Student: The target is Head decoration protein from Hyphomicrobiales: MTTQTMGARDEEFILAELDGALSRSNATLKLGENLAAGTVLEDDGAGKLIACSGDLNTAGDELVTPVAGILCRTTDATDADTDVAILDATSAVKDDLVVYPTESTAGGEKVAVVASLLALGIKVR
The starting nanobody, numbered sequentially along its chain, is: DVQLQASGGGSVQAGGSLRLSCVASQNIELILLMGWYRQVPGSQRERVALIAREDTAYAGSVEGRFTISRDNAKNSIYLQMNNLKPEDSAVYYCRAVTRNPYWGQGTQVTVSS

Predicted structure:
Amino acid sequence: MTTQTMGARDEEFILAELDGALSRSNATLKLGENLAAGTVLEDDGAGKLIACSGDLNTAGDELVTPVAGILCRTTDATDADTDVAILDATSAVKDDLVVYPTESTAGGEKVAVVASLLALGIKVR
Amino acid sequence: DVQLQASGGGSVQAGGSLRLSCVASQNIELILLMGWYRQVPGSQRERVALIAREDTAYAGSVEGRFTISRDNAKNSIYLQMNNLKPEDSAVYYCRAVTRNPYWGQGTQVTVSS
């Protein structure tokens, strides 16, 4: 007997958005990244995207690098920089399907990510 | 500029409760993140609790005893402090993060044995 397990679908984390042309952008996922749909992304400082580190400022309440967007589709960029679509504007997303950075012992990374998403107009529900 | 007015401090015996309030001069729905910090003389300010929308984070020393909340209609956040201990004695500050961070004036909490 063969059992198939269906993984989370691309874009399933999106609850609502304006037109995709308004809420999404094209970007480059950096060589070496292999990320699931719903992963929160940051700019690596050179215009390419990587998984959000969750690193916080000294006060522990702001991301050192703000969120650039959320990866729309599961993407394997292991061998090359890869063009991707990201959600980066007015929308709502399902909390349970967003992939957040790992929490440190001190915590606060998810709260800061939620605030950074809100700054883009992305509401987490 | 965001003005923050904290209140609700006072003296209480160990095991008691207090509720701090922080009223913002701007609509808090426009504020990305708010929180409470505390400071004893001679120490750095310590993060106590954060809130962004419905997500919260707490210092380990207060988790389970303190609850941060917000009321958008009253333009306020709150810190419900239960089962207070002498080590919770401090000046408590409200903080808001928009594009720029802002601090409120402190409110003193004193917990006696």

Tutor: All the structures and outcomes we discuss are model predictions, not experimental measurements.

Student: What happens in the first step, Leu32→Val in the binder's CDR1?

Tutor: Predicted affinity is lower. Leu32 rests against the target's helical Leu118 and Ala119, and the variant has no reliable pose. The shorter valine may not reach that hydrophobic patch.

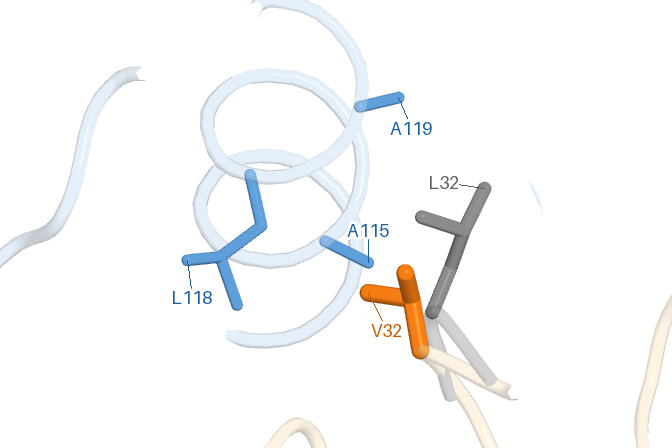
Leu32→Val near target Ala115, Leu118 and Ala119, with the old side chain gray, the new one orange and the target's residues blue. Dashes in these pictures mark polar contacts in a single prediction; the text counts only contacts that most of the models share.

Student: And Tyr58→Ile, in CDR2?

Tutor: It is predicted to be neutral. Tyr58 only grazes target Ala106 and isoleucine makes no lasting contact, so the ring seems to contribute little. The parent sequence, our best so far, stays.

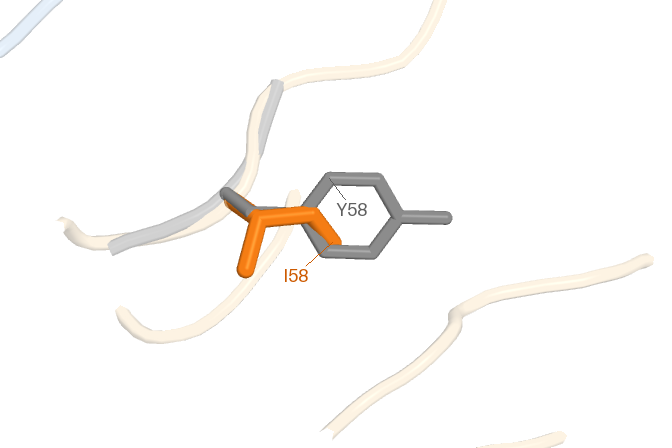
Tyr58→Ile, with no target residue close enough to draw.

Student: What about Leu33→Met, in CDR1?

Tutor: That variant is expected to be a weaker binder. Leu33 nestles against target Asp61, Val111 and Ala115, whereas methionine leaves the pose uncertain. It is also hydrophobic, so shape may matter here.

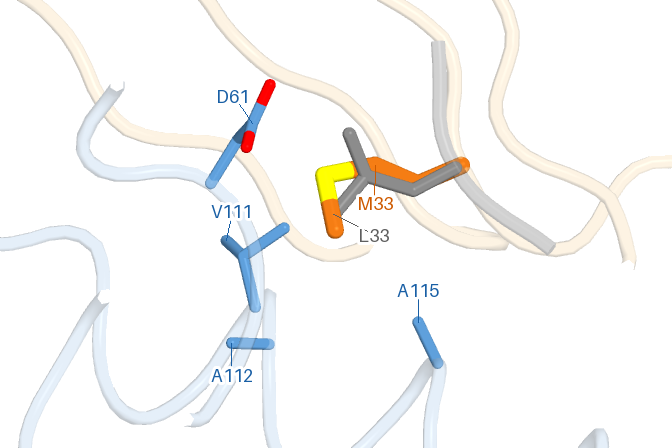
Leu33→Met near target Asp61, Val111, Ala112 and Ala115.

Student: How does Tyr58→Pro fare?

Tutor: It is predicted to bind far worse, with no dependable pose. Losing the faint contact with target Ala106 hardly explains that, since isoleucine loses it too. Proline may instead distort the binder's backbone.

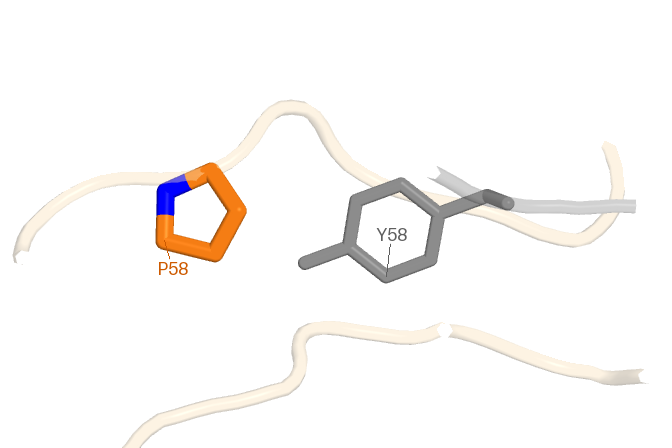
Tyr58→Pro laid onto the parent's pose, with no target residue close enough to draw.

Student: And Leu33→Phe?

Tutor: This is predicted to be strongly deleterious. No convincing pose emerges, perhaps because a rigid ring cannot fit where leucine lies between the target's Asp61 loop and its helix.

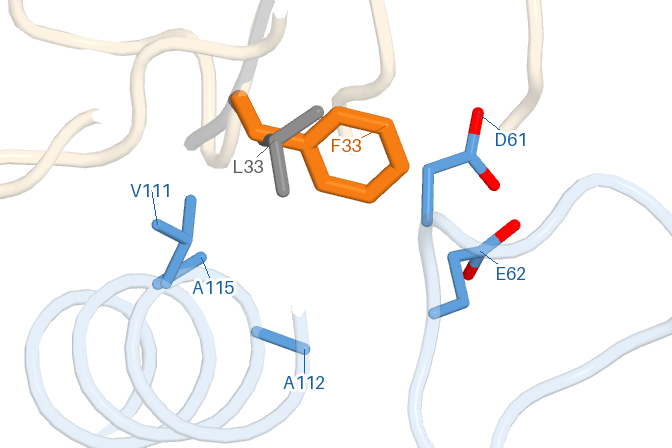
Leu33→Phe laid onto the parent's pose, near target Asp61, Glu62, Val111 and Ala115.

Student: What does Leu33→Tyr do?

Tutor: Predicted affinity is much lower, and the pose is again unreliable. Tyrosine presumably shares phenylalanine's trouble with bulk, and its hydroxyl offers no apparent compensation.

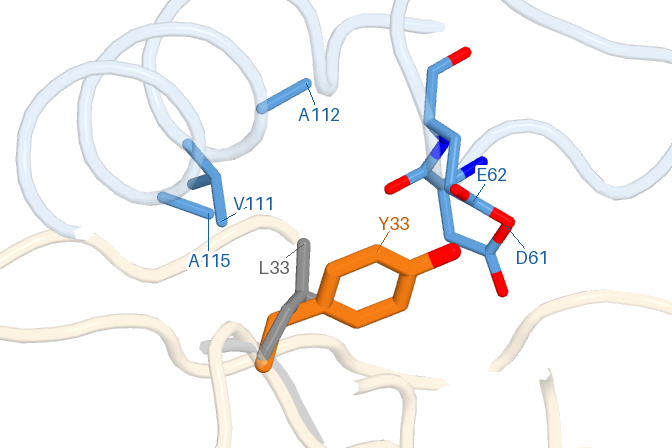
Leu33→Tyr laid onto the parent's pose, near target Asp61, Glu62, Val111 and Ala115.

Student: What about Val97→Ile, in CDR3?

Tutor: It is predicted to bind better and becomes the parent sequence. Valine touches target Glu62, while isoleucine reaches Asp61 too, so the extra carbon probably covers more of that loop. Elsewhere, binder Arg53 gains a hydrogen bond to the backbone of target Val124, which may contribute.

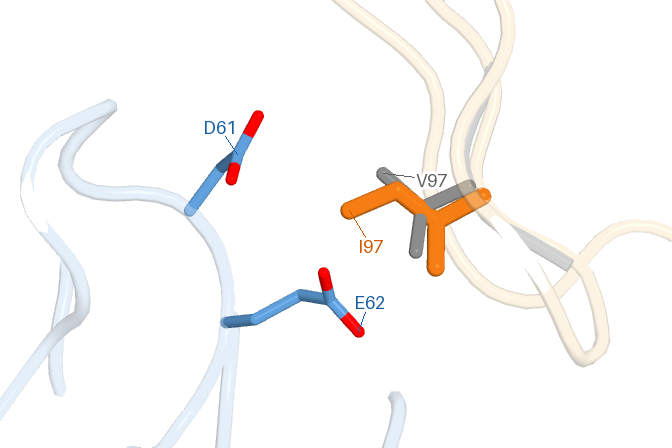
Val97→Ile beside target Asp61 and Glu62.

Student: And Arg95→Ala, also in CDR3?

Tutor: Expect a much weaker binder. Arg95 lies against target Asp61 and forms a salt bridge with it. Alanine offers neither the charge nor the reach, and the pose becomes uncertain, suggesting that this pair anchors the interface.

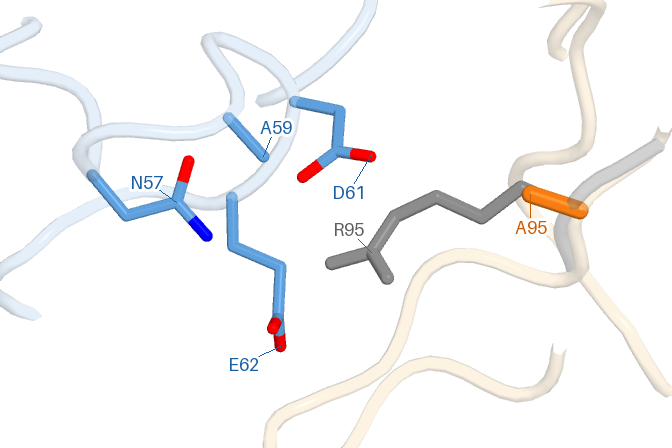
Arg95→Ala laid onto the parent's pose, near target Asn57, Ala59, Asp61 and Glu62.

Student: How does Arg53→Tyr do in CDR2?

Tutor: Predicted affinity is about the same, so the parent stays. Arginine contacts target Val114, Leu118 and Lys123 and hydrogen-bonds to the Val124 backbone, while tyrosine only leans on Val124. The contacts don't explain why that loss costs so little.

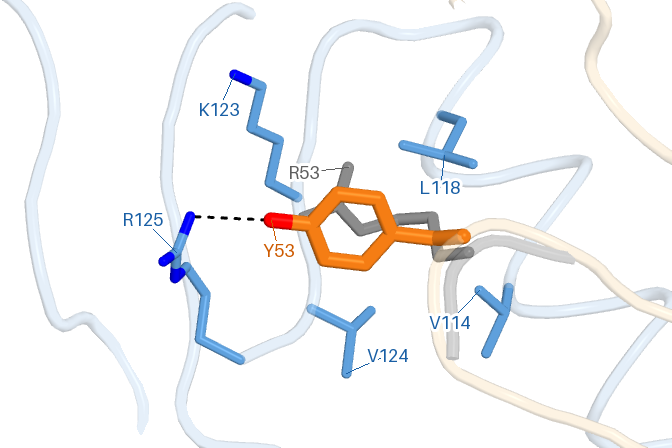
Arg53→Tyr near target Val114, Leu118, Lys123, Val124 and Arg125.

Student: And Leu33→Val?

Tutor: It is predicted to be very harmful, leaving no trustworthy pose. Valine is probably too short to span target Asp61, Val111 and Ala115. With smaller, larger and unbranched replacements all faring worse, this site seems to require leucine's particular shape.

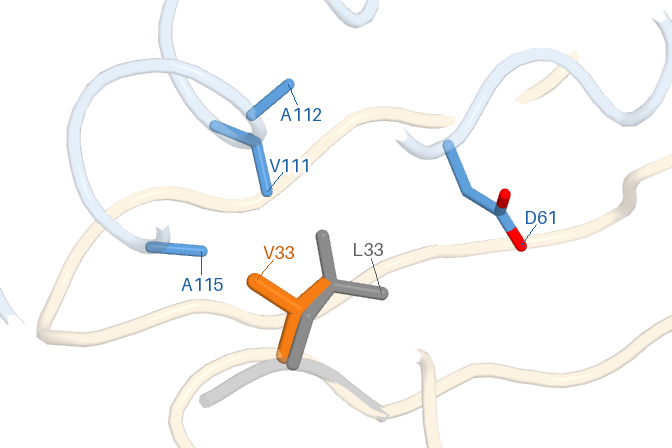
Leu33→Val laid onto the parent's pose, near target Asp61, Val111, Ala112 and Ala115.

Student: What happens with Asp55→Thr, in CDR2?

Tutor: Predicted affinity is higher, and the replacement joins the parent sequence. Aspartate touches target Lys110 and Val114 and forms a salt bridge with the lysine, but sits near the target's negative Asp95. Threonine gives up both charge interactions and adds contact with target Val111, so broader packing on the helix may be the benefit. Elsewhere, binder Arg47 stops packing against target Gly60, and binder Arg53 comes near the similarly positive target Lys123.

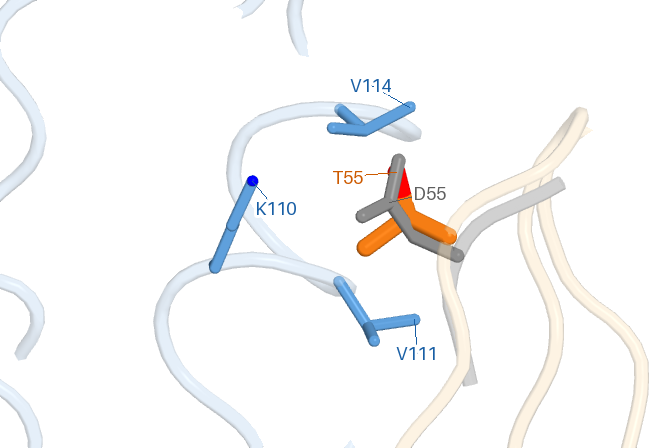
Asp55→Thr beside target Lys110, Val111 and Val114.

Student: And Arg53→Gln?

Tutor: The variant is expected to be a stronger binder, and we carry it forward. Glutamine keeps arginine's contacts with target Val114, Leu118 and Lys123, adds packing on Val124, and sheds the positive charge near Lys123. Its backbone hydrogen bonds now reach target Val114 and Ile122 as well as Val124. An amide can both donate and accept, which likely suits this junction of helix and strand.

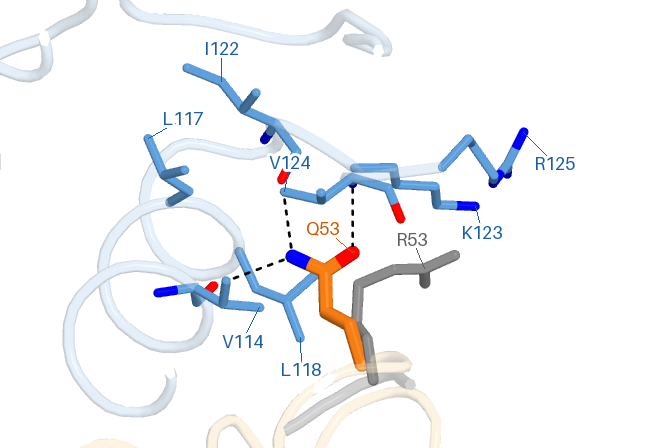
Arg53→Gln among target Val114, Leu118, Ile122, Lys123 and Val124.

Student: What about Thr55→Tyr?

Tutor: It is predicted to be harmless, though no improvement, so threonine stays. The ring retains target Lys110 and Val114 and trades Val111 for Asp95 and Val124, while binder Ala52 loses touch with target Val114. The gains and losses seem to cancel.

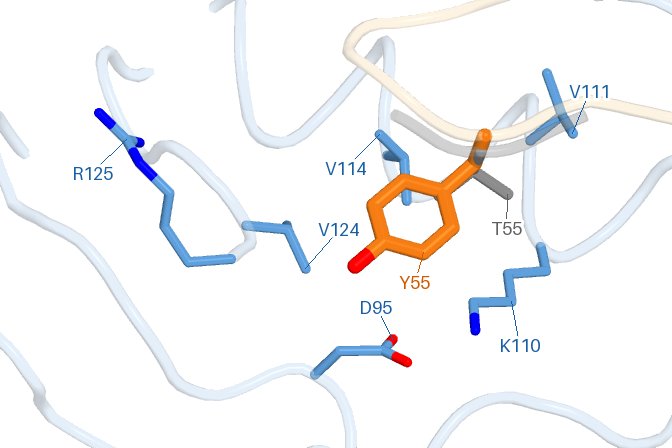
Thr55→Tyr near target Asp95, Lys110, Val111, Val114 and Val124.

Student: And Thr55→Glu?

Tutor: Predicted affinity is essentially unchanged, and so is the parent. Glutamate keeps threonine's contacts with target Lys110, Val111 and Val114 and restores both the Lys110 salt bridge and the like charge near target Asp95. Binder Ala52 again loses target Val114. Since a negative charge is tolerated, aspartate's shortcoming was more plausibly its limited packing.

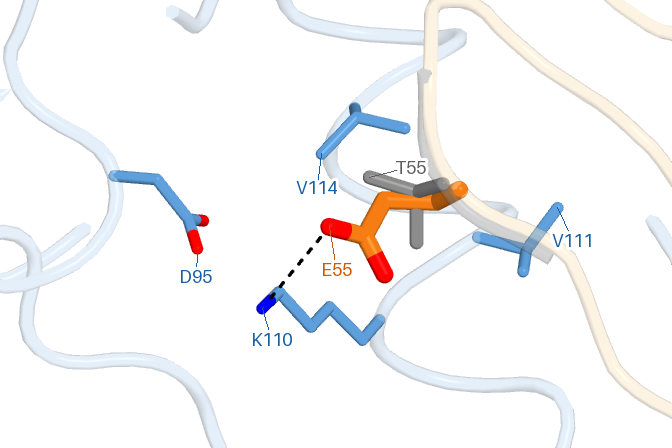
Thr55→Glu near target Asp95, Lys110, Val111 and Val114.

Student: How does Leu50→Phe fare, in CDR2?

Tutor: It is predicted to bind worse. Leucine sits against target Asp61 and Val111, whereas phenylalanine merely brushes Gly60 and Val111. The ring apparently cannot settle into the same space, and binder Arg47 regaining its packing on target Gly60 does not make up for it.

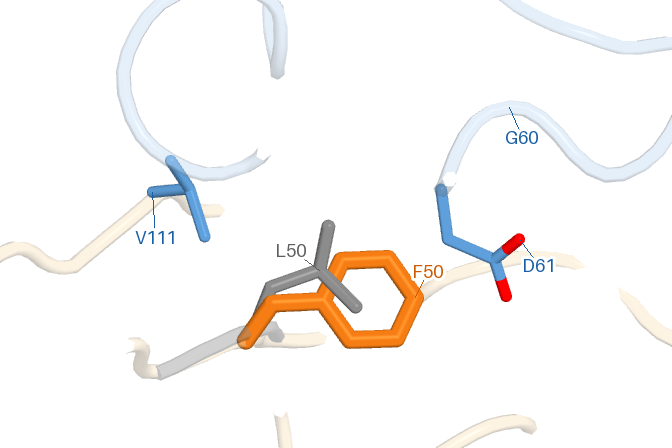
Leu50→Phe near target Gly60, Asp61 and Val111.

Student: And Ala52→Ile, in the same loop?

Tutor: That replacement is predicted to be highly deleterious, with no credible pose. Alanine's methyl group fits against target Val111, Val114 and Ala115. A branched side chain probably holds the binder away from the helix.

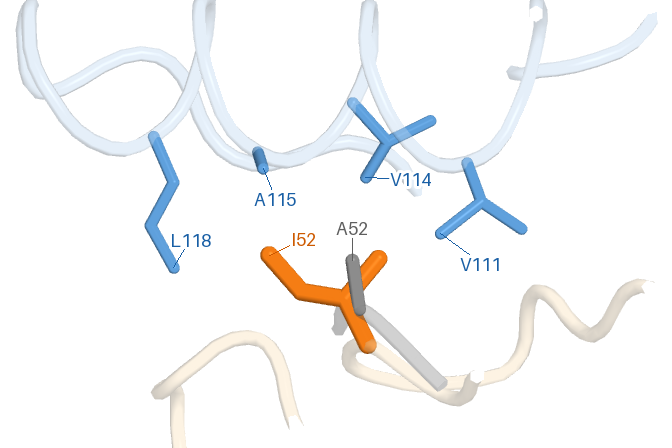
Ala52→Ile near target Val111, Val114, Ala115 and Leu118.

Student: What does Gln53→Val do?

Tutor: Predicted affinity is lower. Valine still touches target Val114, Leu118 and Lys123, but loses the Val124 contact and glutamine's hydrogen bonds to the target backbone. Binder Ala52 also loses target Val111. Hydrophobic contact alone seems unable to match the amide.

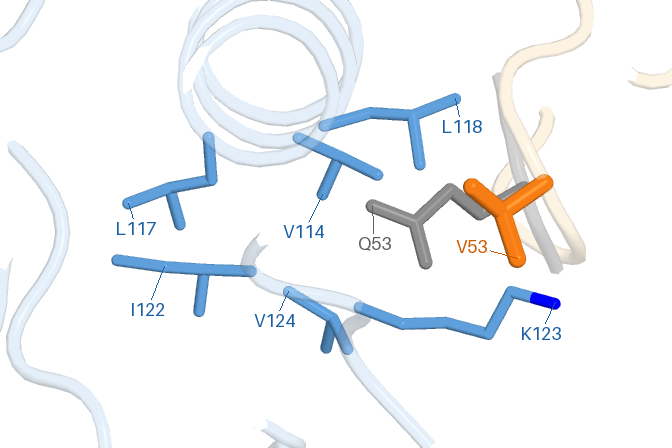
Gln53→Val among target Val114, Leu118, Ile122, Lys123 and Val124.

Student: And Glu54→Gln, next door?

Tutor: It is predicted to be neutral and is not kept. Either side chain only skims target Val124, so the charge here seems to matter little.

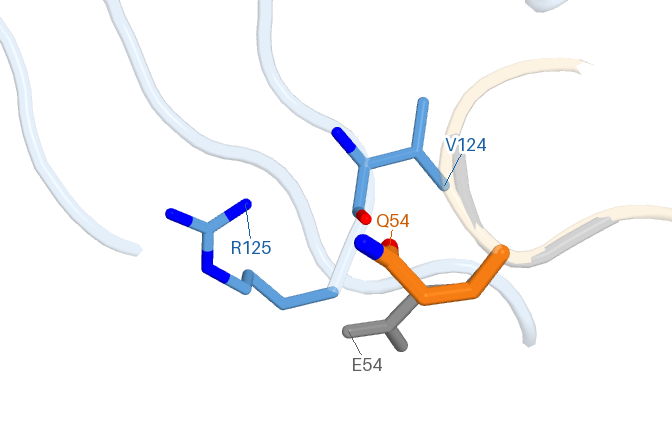
Glu54→Gln near target Val124 and Arg125.

Student: Which design is best overall?

Tutor: The one carrying Arg53→Gln/Asp55→Thr/Val97→Ile. It is predicted to bind far better than the starting nanobody, with a confidently modelled interface. Its sequence is: DVQLQASGGGSVQAGGSLRLSCVASQNIELILLMGWYRQVPGSQRERVALIAQETTAYAGSVEGRFTISRDNAKNSIYLQMNNLKPEDSAVYYCRAITRNPYWGQGTQVTVSS

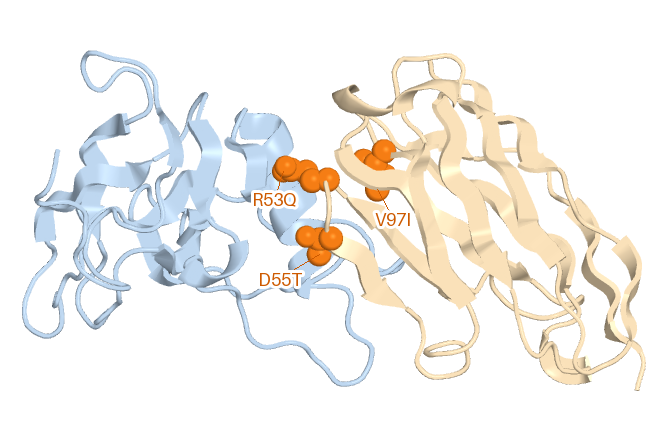
The final complex, with the target pale blue, the binder pale orange and the side chains that differ from the start as orange spheres.

Student: So what does this target want from a binder?

Tutor: The predictions favor closely fitted aliphatic side chains along the target helix from Lys110 to Ala119: leucines at binder positions 32, 33 and 50, and a small alanine at 52. At the target's acidic loop, they favor binder Arg95 paired with Asp61, and Ile97 covering Asp61 and Glu62. The binder's framework residues Tyr37 and Arg47 also hydrogen-bond to the target's loops, though neither is tested by replacement.

Binder position 53 does best with glutamine, which bonds to the target backbone where helix meets strand. Position 55 accepts threonine, tyrosine or glutamate, each packing more broadly than aspartate, and positions 54 and 58 appear peripheral. The predictions argue against rings at 33 or 50, methionine at 33, valine at 32, 33 or 53, added bulk at 52, proline at 58, and removing the arginine at 95.